The target is a LytR/AlgR-family response regulator transcription factor from Emticicia, possibly a single domain of it. The binder is a 94-residue minibinder. Poses and binding effects here are all computed, and only experiments could confirm them.

Target sequence: MKTIENIHVGSRTYVPPETIVMIQSDANYSLIYLVNGQKFIVSTCLKILEKRFAVINSFARVHKSFLVNLDYFKSYQEGHFLLENDLICIVSRRKFKRLREDNRVNLLND

Starting design: DLEELDAALEDPDLQDRVEDYFKAQGYDQATRFAINNVLHGILSGGAGDEEAQERIAAKFGFTDAEIEAIEQLVRNELLPKIRQLFREWKRERQ

The predicted pose of the binder on its target:
Amino acid sequence: MKTIENIHVGSRTYVPPETIVMIQSDANYSLIYLVNGQKFIVSTCLKILEKRFAVINSFARVHKSFLVNLDYFKSYQEGHFLLENDLICIVSRRKFKRLREDNRVNLLND
Amino acid sequence: DLEELDAALEDPDLQDRVEDYFKAQGYDQATRFAINNVLHGILSGGAGDEEAQERIAAKFGFTDAEIEAIEQLVRNELLPKIRQLFREWKRERQ
């Protein structure tokens, strides 16, 4: 049984952080992508959501438009993360290097 | 002022009070998204954010006239009430 508190993401909506794969900014609202394949929108912008999810160690702001749950990271190719549910997002090489140096992504040895 | 209100609206409780007020006025979900988008544009110190307004209009099917009406509603009626809710919220936290 998990003791992690659900996170406020919108009008009276709280979501278990472990169910979120990524959050994508669109204009002034955010698209929340769940591990079960569902997605929904909230009027809370990504800047605010980043602050709320800062207490969850697996979440990282990898791009101005993407807040990602690194527990769902699969691989990195040429400026993009591949995540659970075939989701992709933009991650600069500098940001990816930083995440590797901090041991925040699980890499395969080649 | 508007900067202080913008920062305060990051708080979940104030955010919920404002959204509860919009629901009590009978606005449906699409209208509340448009209202929130217009409000964020005003609080961010910009004139109306036409690109964001166009995205909301396209996503939820609003006409240009409906978006203009929402802009006027926010500036003339909703913002004064939101400032009142902010003052009440702020007083309770002292």
């Amino acid at each position: 049984m998990k003791t992690i508190e659900n996170i406020h993401v919108g009008s009276r909506t709280y979501v278990p952080p472990e169910t979120i794969v990524m959050i994508q900014s669109d204009a002034n609202y955010s698209l929340i992508y769940l591990v079960n394949g569902q997605k929904f929108i909230v009027s809370t912008c990504l800047k605010i959501l980043e602050k709320r999810f800062a207490v969850i160690n697996s979440f990282a702001r990898v791009h101005k438009s993407f807040l990602v749950n690194l527990d769902y990271f699969k691989s990195y190719q040429e400026g993009h993360f591949l995540l659970e549910n075939d989701l992709i997002c933009i991650v600069s090489r500098r940001k990816f290097k930083r995440l590797r140096e901090d041991n925040r992504v699980n890499l395969l040895n080649d | 002022d508007l900067e202080e209100l913008d920062a305060a609206l990051e708080d979940p409780d104030l955010q919920d009070r404002v959204e509860d007020y919009f629901k009590a006025q009978g606005y449906d979900q699409a209208t509340r998204f448009a209202i929130n988008n217009v409000l964020h544009g005003i609080l961010s110190g910009g004139a109306g954010d036409e690109e964001a307004q166009e995205r909301i209009a396209a996503k939820f099917g609003f006409t240009d006239a409906e978006i203009e009406a929402i802009e006027q509603l926010v500036r003339n009626e909703l913002l004064p009430k939101i400032r009142q809710l902010f003052r009440e919220w702020k007083r309770e936290r002292q």

The starting design is a bundle of five helices, and the first four supply its contacts. On helix 1, the binder's E10 pairs with the target's K51, lies against I48, and hydrogen-bonds to R52 through its own backbone. On helix 2, P12, Q15, D16, E19, D20 and K23 cover the target's H8, S11, R12, T44 and R52, with D16 and D20 both forming salt bridges to R12. On helix 3, F33 sits against I41, V42 and S43, N36 against S43, and N37 and H40 meet N28. On helix 4, A52 touches A27, R55 pairs with D26, and I56 and K59 cover Y29. Helix 5 makes no lasting contact.

Each variant is judged against the working design, which changes only when a variant is predicted to bind better.

### Variant 1: E10D + P12I + F60L

With these three swaps, the working design is predicted to remain much the better binder. E10 holds the target's K51 and P12 rests on H8, while F60 has no lasting contact. The variant's pose is too uncertain to show what replaces them. D10 keeps the charge on a shorter side chain, which may reach K51 less well, but the three swaps can't be separated.

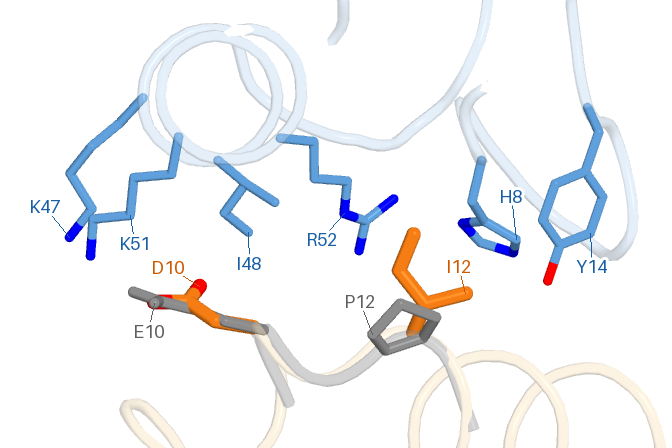
E10D and P12I laid onto the earlier design's pose, old side chains gray, new ones orange, and target residues including H8, I48, K51 and R52 blue. Throughout, dashed lines are the polar contacts of just the one model drawn; a bond that most other predictions lack is treated as absent in the text.

### Variant 2: E10P + K23E + F33D

This combination is modelled as strongly destabilizing for binding. It removes the acid facing the target's K51, reverses the charge of K23, which hydrogen-bonds to S11, and replaces the ring lying on I41, V42 and S43. The new pose is unreliable. A likely contributor is F33D, which would set a charge against greasy I41 and V42, though no swap is tested alone.

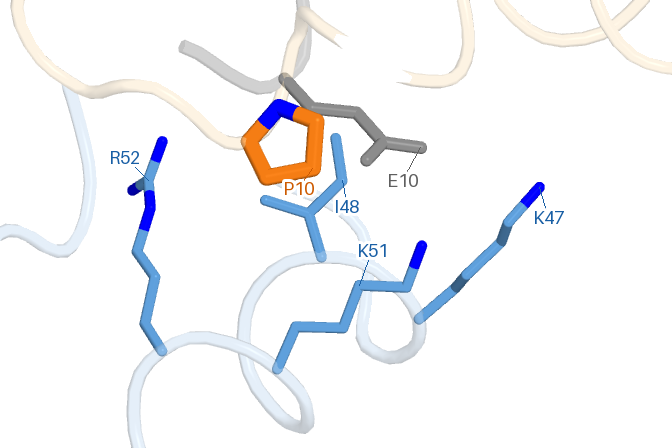
Close-up of E10P with the target's K47, I48, K51 and R52.

### Variant 3: E10D + E19R + N36Q

The triple mutant is expected to bind the target far less avidly than the working design. E10 pairs with the target's K51, E19 lies on S11, and N36 lies on S43. Again the model doesn't settle on a trustworthy pose. E19R puts a positive charge next to a stretch that already holds the target's R12, so repulsion is plausible, but the blame can't be assigned.

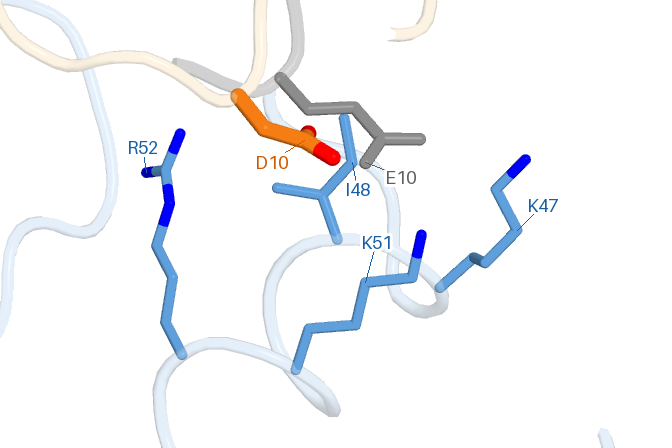
E10D laid onto the earlier design's pose, with the target's K47, I48, K51 and R52.

### Variant 4: L9F

The predicted affinity of this single swap is lower than the working design's, by a plain margin. L9, on helix 1 beside E10, has no lasting contact with the target, and the position of F9 is not predicted reliably. The ring is bulkier than leucine, but the contacts don't explain the loss.

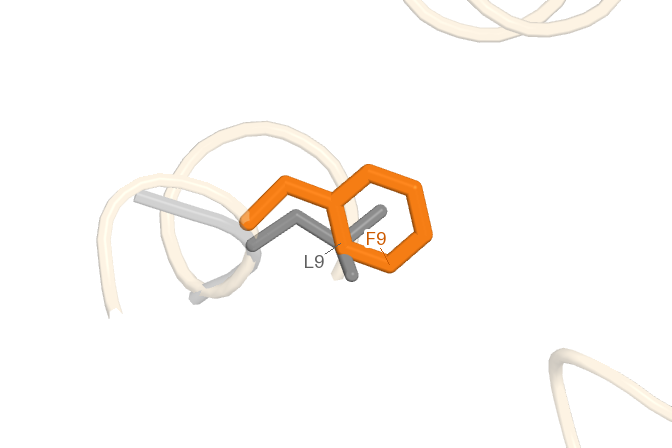
Close-up of L9F, with no target residue near enough to be drawn.

### Variant 5: K81Q

If K81Q goes ahead, the working design is predicted to be matched as a binder. K81 is on helix 5, away from the target, and neither the lysine nor the glutamine touches it. Losing a positive charge here appears to cost nothing. With no gain, the swap is not kept.

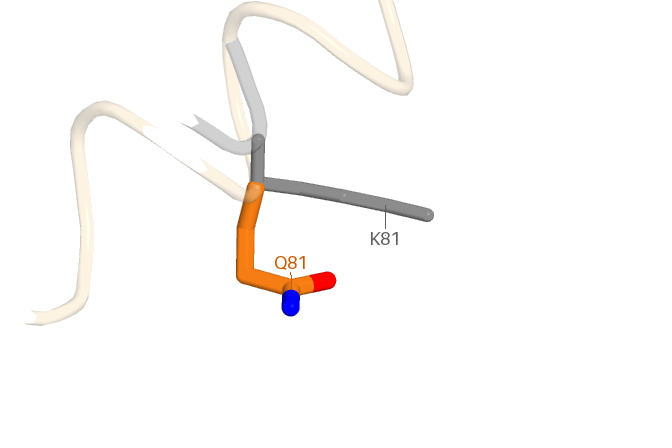
Close-up of K81Q, with no target residue near enough to be drawn.

### Variant 6: A8K

A8K is computed to be destabilizing for binding. Neither A8 nor K8, on helix 1, contacts the target. The losses are elsewhere: E19 leaves the target's S11, N36 leaves S43, and I56 leaves Y29. Why a long, charged side chain at this position should go with those losses is not clear from the contacts.

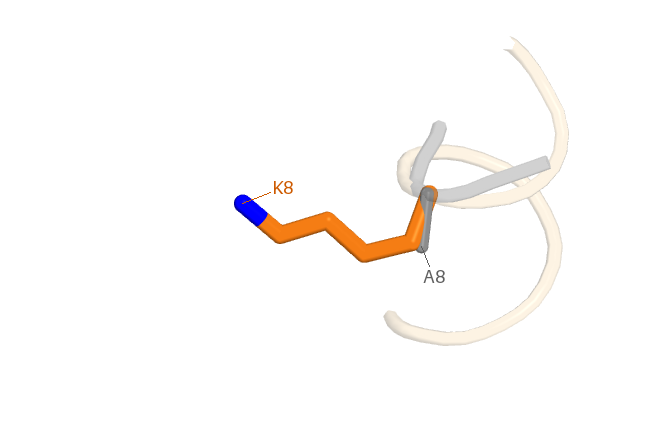
Close-up of A8K, with no target residue near enough to be drawn.

### Variant 7: F33I

The F33I mutant is predicted to bind the target far more avidly than the working design, and it becomes the new one. F33 lies on the target's I41, V42 and S43; I33 lies on Y29 and I41. Nearby, the binder's Q29 now hydrogen-bonds to the backbone of I41, and F60 comes to rest on Y29. The smaller side chain stays greasy and may leave room for these neighbors.

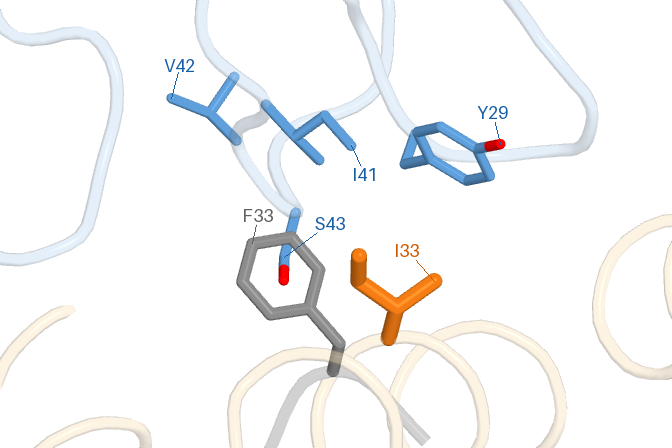
Close-up of F33I with the target's Y29, I41, V42 and S43.

### Variant 8: N36K

Affinity for the target is estimated to be far lower with N36K. N36 sits against the target's S43, and K36 keeps that contact and adds a hydrogen bond to the same residue. Meanwhile Q15 loses T44, I33 loses I41, and H40 loses N28. A longer, charged side chain may disturb its surroundings, and the extra hydrogen bond doesn't make up for it.

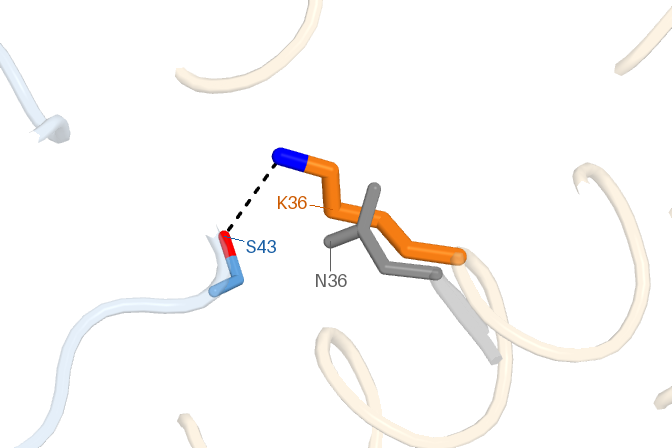
Close-up of N36K with the target's S43.

### Variant 9: L9F + K81Q + R93Q

Adopting these swaps is predicted to leave the working design much the better binder. F9 only grazes the target's I48, while positions 81 and 93 on helix 5 touch nothing. D16 gains a salt bridge with R12, but Q15 loses its hydrogen bond to T44 and E19 its bond to S11. The contacts don't show why the drop is so large.

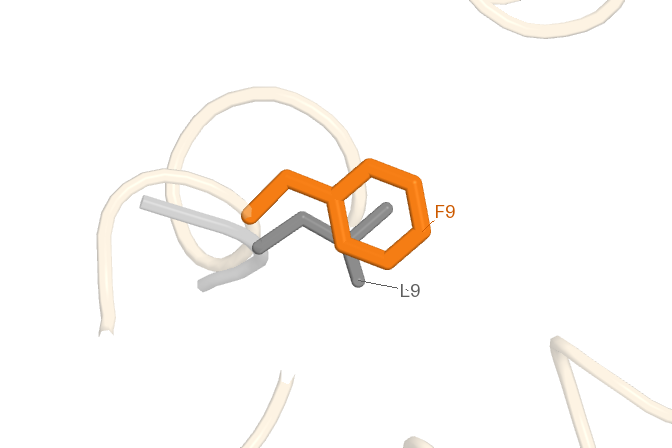
Close-up of L9F in this combination, with no target residue near enough to be drawn.

### Variant 10: A8K + L9F + E54A

Together these swaps are modelled as destabilizing for binding, by a plain margin. None of the three positions contacts the target before or after. As in the previous variant, Q15 lets go of the target's T44 and E19 of S11. The effect looks indirect, and E54A has no test of its own.

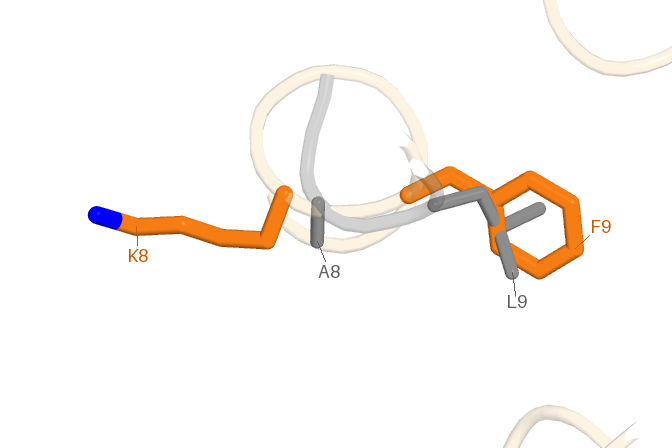
Close-up of A8K and L9F, with no target residue near enough to be drawn.

### Variant 11: Q15T + D20G + R55V

This mutant is expected to bind the target far less avidly than the working design. Q15 hydrogen-bonds to the target's T44 and R52, D20 pairs with R12, and R55 pairs with D26. The new pose can't be trusted, but neither glycine nor valine can carry a charge, so both salt bridges must go. That probably contributes, in shares that can't be divided.

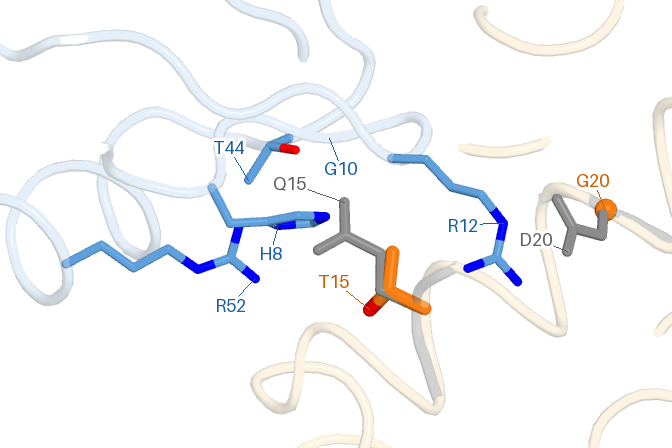
Q15T and D20G laid onto the earlier design's pose, with the target's H8, G10, R12, T44 and R52.

### Variant 12: K81Q

Retried now that I33 is in place, K81Q has an estimated affinity close to the working design's. Position 81 still touches nothing. I33 loses its contact with the target's I41 and H40 loses N28, yet the prediction hardly moves, so small contact changes like these are weak evidence by themselves.

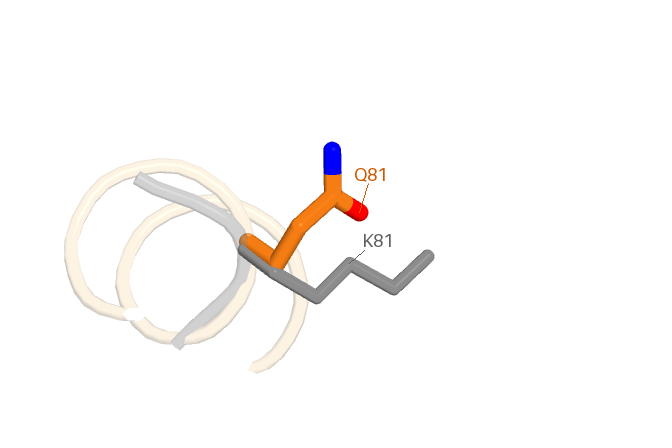
Close-up of K81Q in the updated design, with no target residue near enough to be drawn.

### Variant 13: L9F

If L9F alone goes ahead, the working design is predicted to stay the better binder, by a plain margin. F9 makes no lasting contact. Q15 again loses the target's T44, and E19 loses S11. Both are polar contacts on helix 2, so the larger ring may act through its neighbors, though this is only an inference.

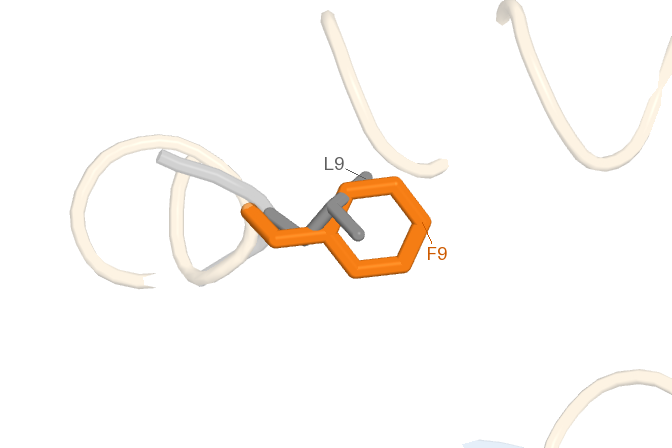
Close-up of L9F in the updated design, with no target residue near enough to be drawn.

### Variant 14: E4F + L9F + K23I

This trio is computed to be stabilizing for binding, by a plain margin, and all three swaps are carried forward. F4 touches nothing. F9 hydrogen-bonds to the target's R52 through its backbone, not its ring. I23 gives up K23's glancing contact with S11, while E19 now also bonds to S11's backbone and H40 reaches C45. L9F alone is predicted to hurt, so its partners seem to matter, but which one is unknown.

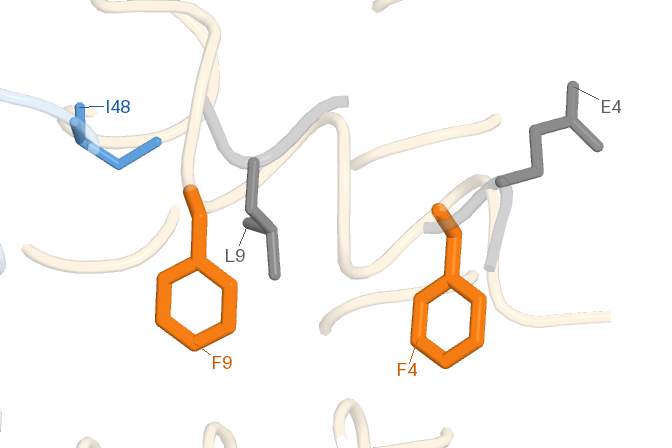
Close-up of L9F and E4F with the target's I48.

### Variant 15: Q29I

The Q29I mutant should, by prediction, bind the target just as the working design does. Q29 lies on the target's I41 and hydrogen-bonds to its backbone. I29 can't make that bond and only skims I41 and S43, while I33 picks up S43. Greasy contact may offset the lost bond. The working design keeps Q29.

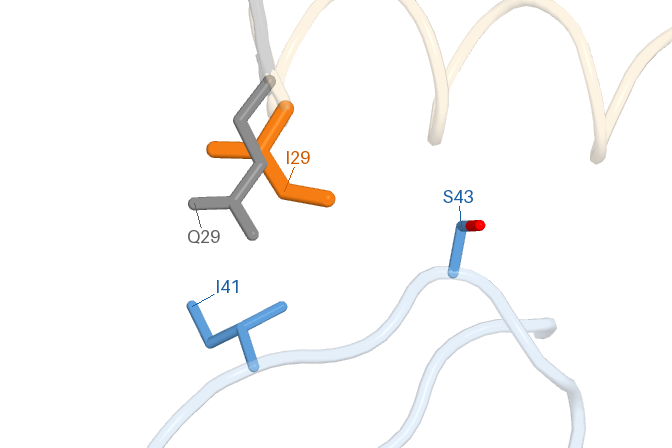
Close-up of Q29I with the target's I41 and S43.

### Variant 16: I33F + N36F + R55A

Estimated affinity falls far below the working design's with these swaps. F33 covers the target's Y29, I41, V42 and S43, and F36 rests on S43, so greasy contact increases. But Q29 loses I41, and A55 can't keep R55's salt bridge with D26. That lost charge pair may weigh heavily, though the two added rings could be at fault too.

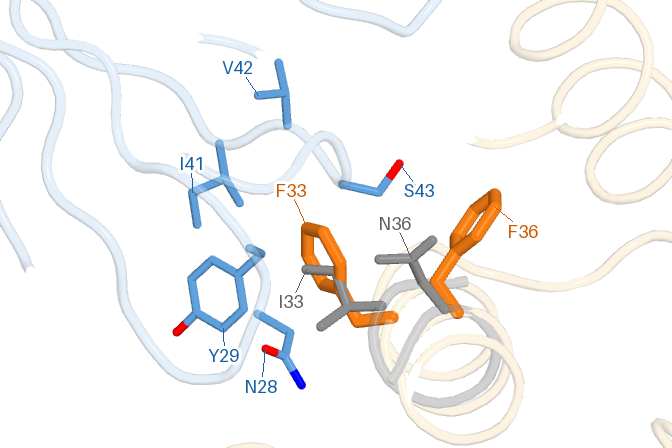
Close-up of I33F and N36F with the target's N28, Y29, I41, V42 and S43.

### Variant 17: D16S + Q29L + A52I

With this set, the working design is predicted to remain much the better binder. D16 bonds to the target's H8 and to the backbone of R12, and also lies on both residues; S16 keeps only the H8 bond. L29 still covers I41 without the hydrogen bond, and I52 spreads over A27 and N28. Serine's lack of charge beside R12 may matter most, but that isn't isolated.

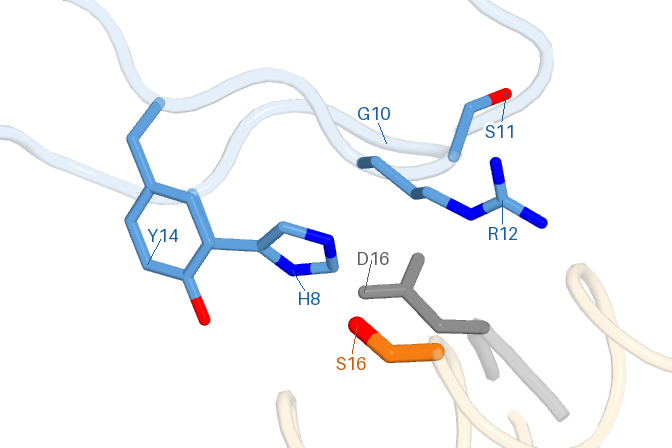
Close-up of D16S with the target's H8, G10, S11, R12 and Y14.

### Variant 18: E19D + D20A + I56L

These swaps are modelled as destabilizing for binding, by a plain margin. D19 keeps its hydrogen bonds to the target's S11 but no longer lies against it. A20 loses the salt bridge with R12, and L56 stays on A27 as I56 did. The missing charge at position 20 is a reasonable suspect, not a proven one.

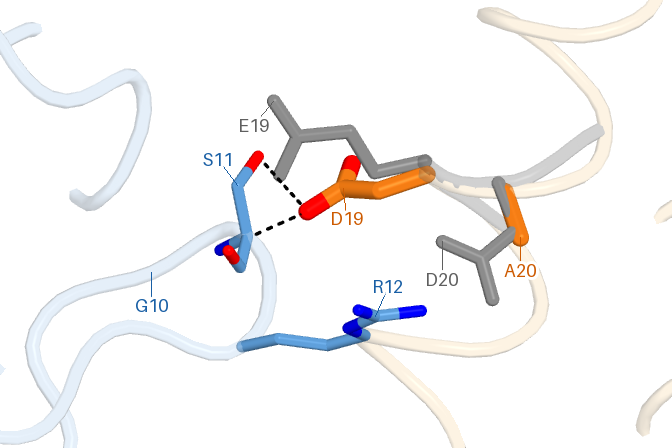
Close-up of E19D and D20A with the target's G10, S11 and R12.

### Variant 19: D11Q + D16T + R17E

This mutant is expected to bind the target far less avidly than the working design. T16 loses D16's bonds to H8 and to the backbone of R12, and bonds to the backbone of S11 instead. Q11 still grazes R52, while E17 drops a light touch on R12. Threonine, like serine, can't offer R12 a negative charge, which may be part of the cost.

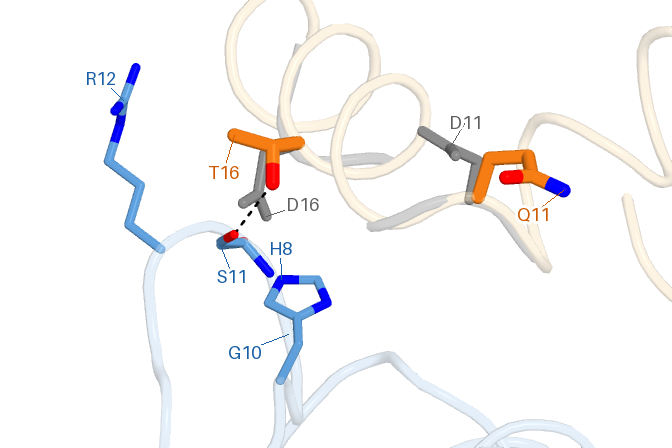
Close-up of D16T and D11Q with the target's H8, G10, S11 and R12.

### The final design

The best design overall is the one from variant 14, which carries E4F, L9F, K23I and F33I. It is predicted to bind far better than the starting design, with a confidently modelled interface.

Final design: DLEFLDAAFEDPDLQDRVEDYFIAQGYDQATRIAINNVLHGILSGGAGDEEAQERIAAKFGFTDAEIEAIEQLVRNELLPKIRQLFREWKRERQ

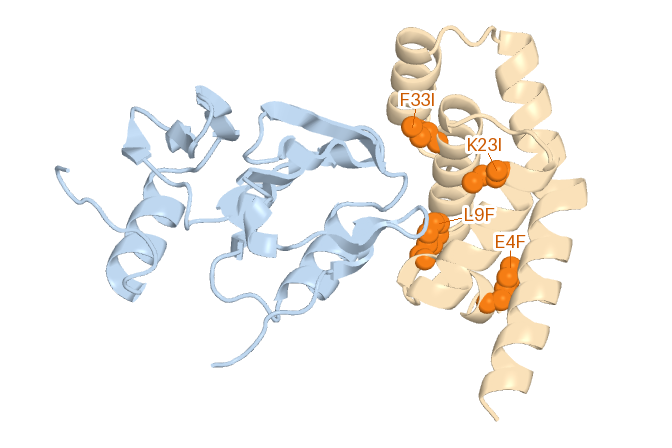
The whole final complex, target pale blue and binder pale orange, with the side chains that differ from the start as orange spheres.

### What this target wants from a binder

The predictions favor charges matched to the target's own. Acids at binder positions 10, 16 and 20 face its K51 and R12, and a base at 55 faces D26. Every variant that changes one of these is predicted to do worse, even when E10 becomes aspartate, but always alongside other swaps, so the cost of each is unsettled.

Position 33 has the clearest lesson: a medium-sized greasy side chain, isoleucine, is favored over phenylalanine against Y29 and I41. Next to it, position 36 favors a small polar asparagine. Lysine there is predicted to be costly by itself, while glutamine and phenylalanine appear only in losing combinations. Position 29 tolerates either glutamine or isoleucine.

On helix 2, Q15 and E19 supply polar contacts to T44, R52 and S11 that seem worth keeping. Position 81, far from the target, accepts glutamine without apparent effect.

What to avoid, on these predictions, is lysine at position 8, and phenylalanine at position 9 unless something like E4F and K23I comes with it. Neither warning could be read from direct contacts, and N36K shows that an added hydrogen bond doesn't guarantee a better binder.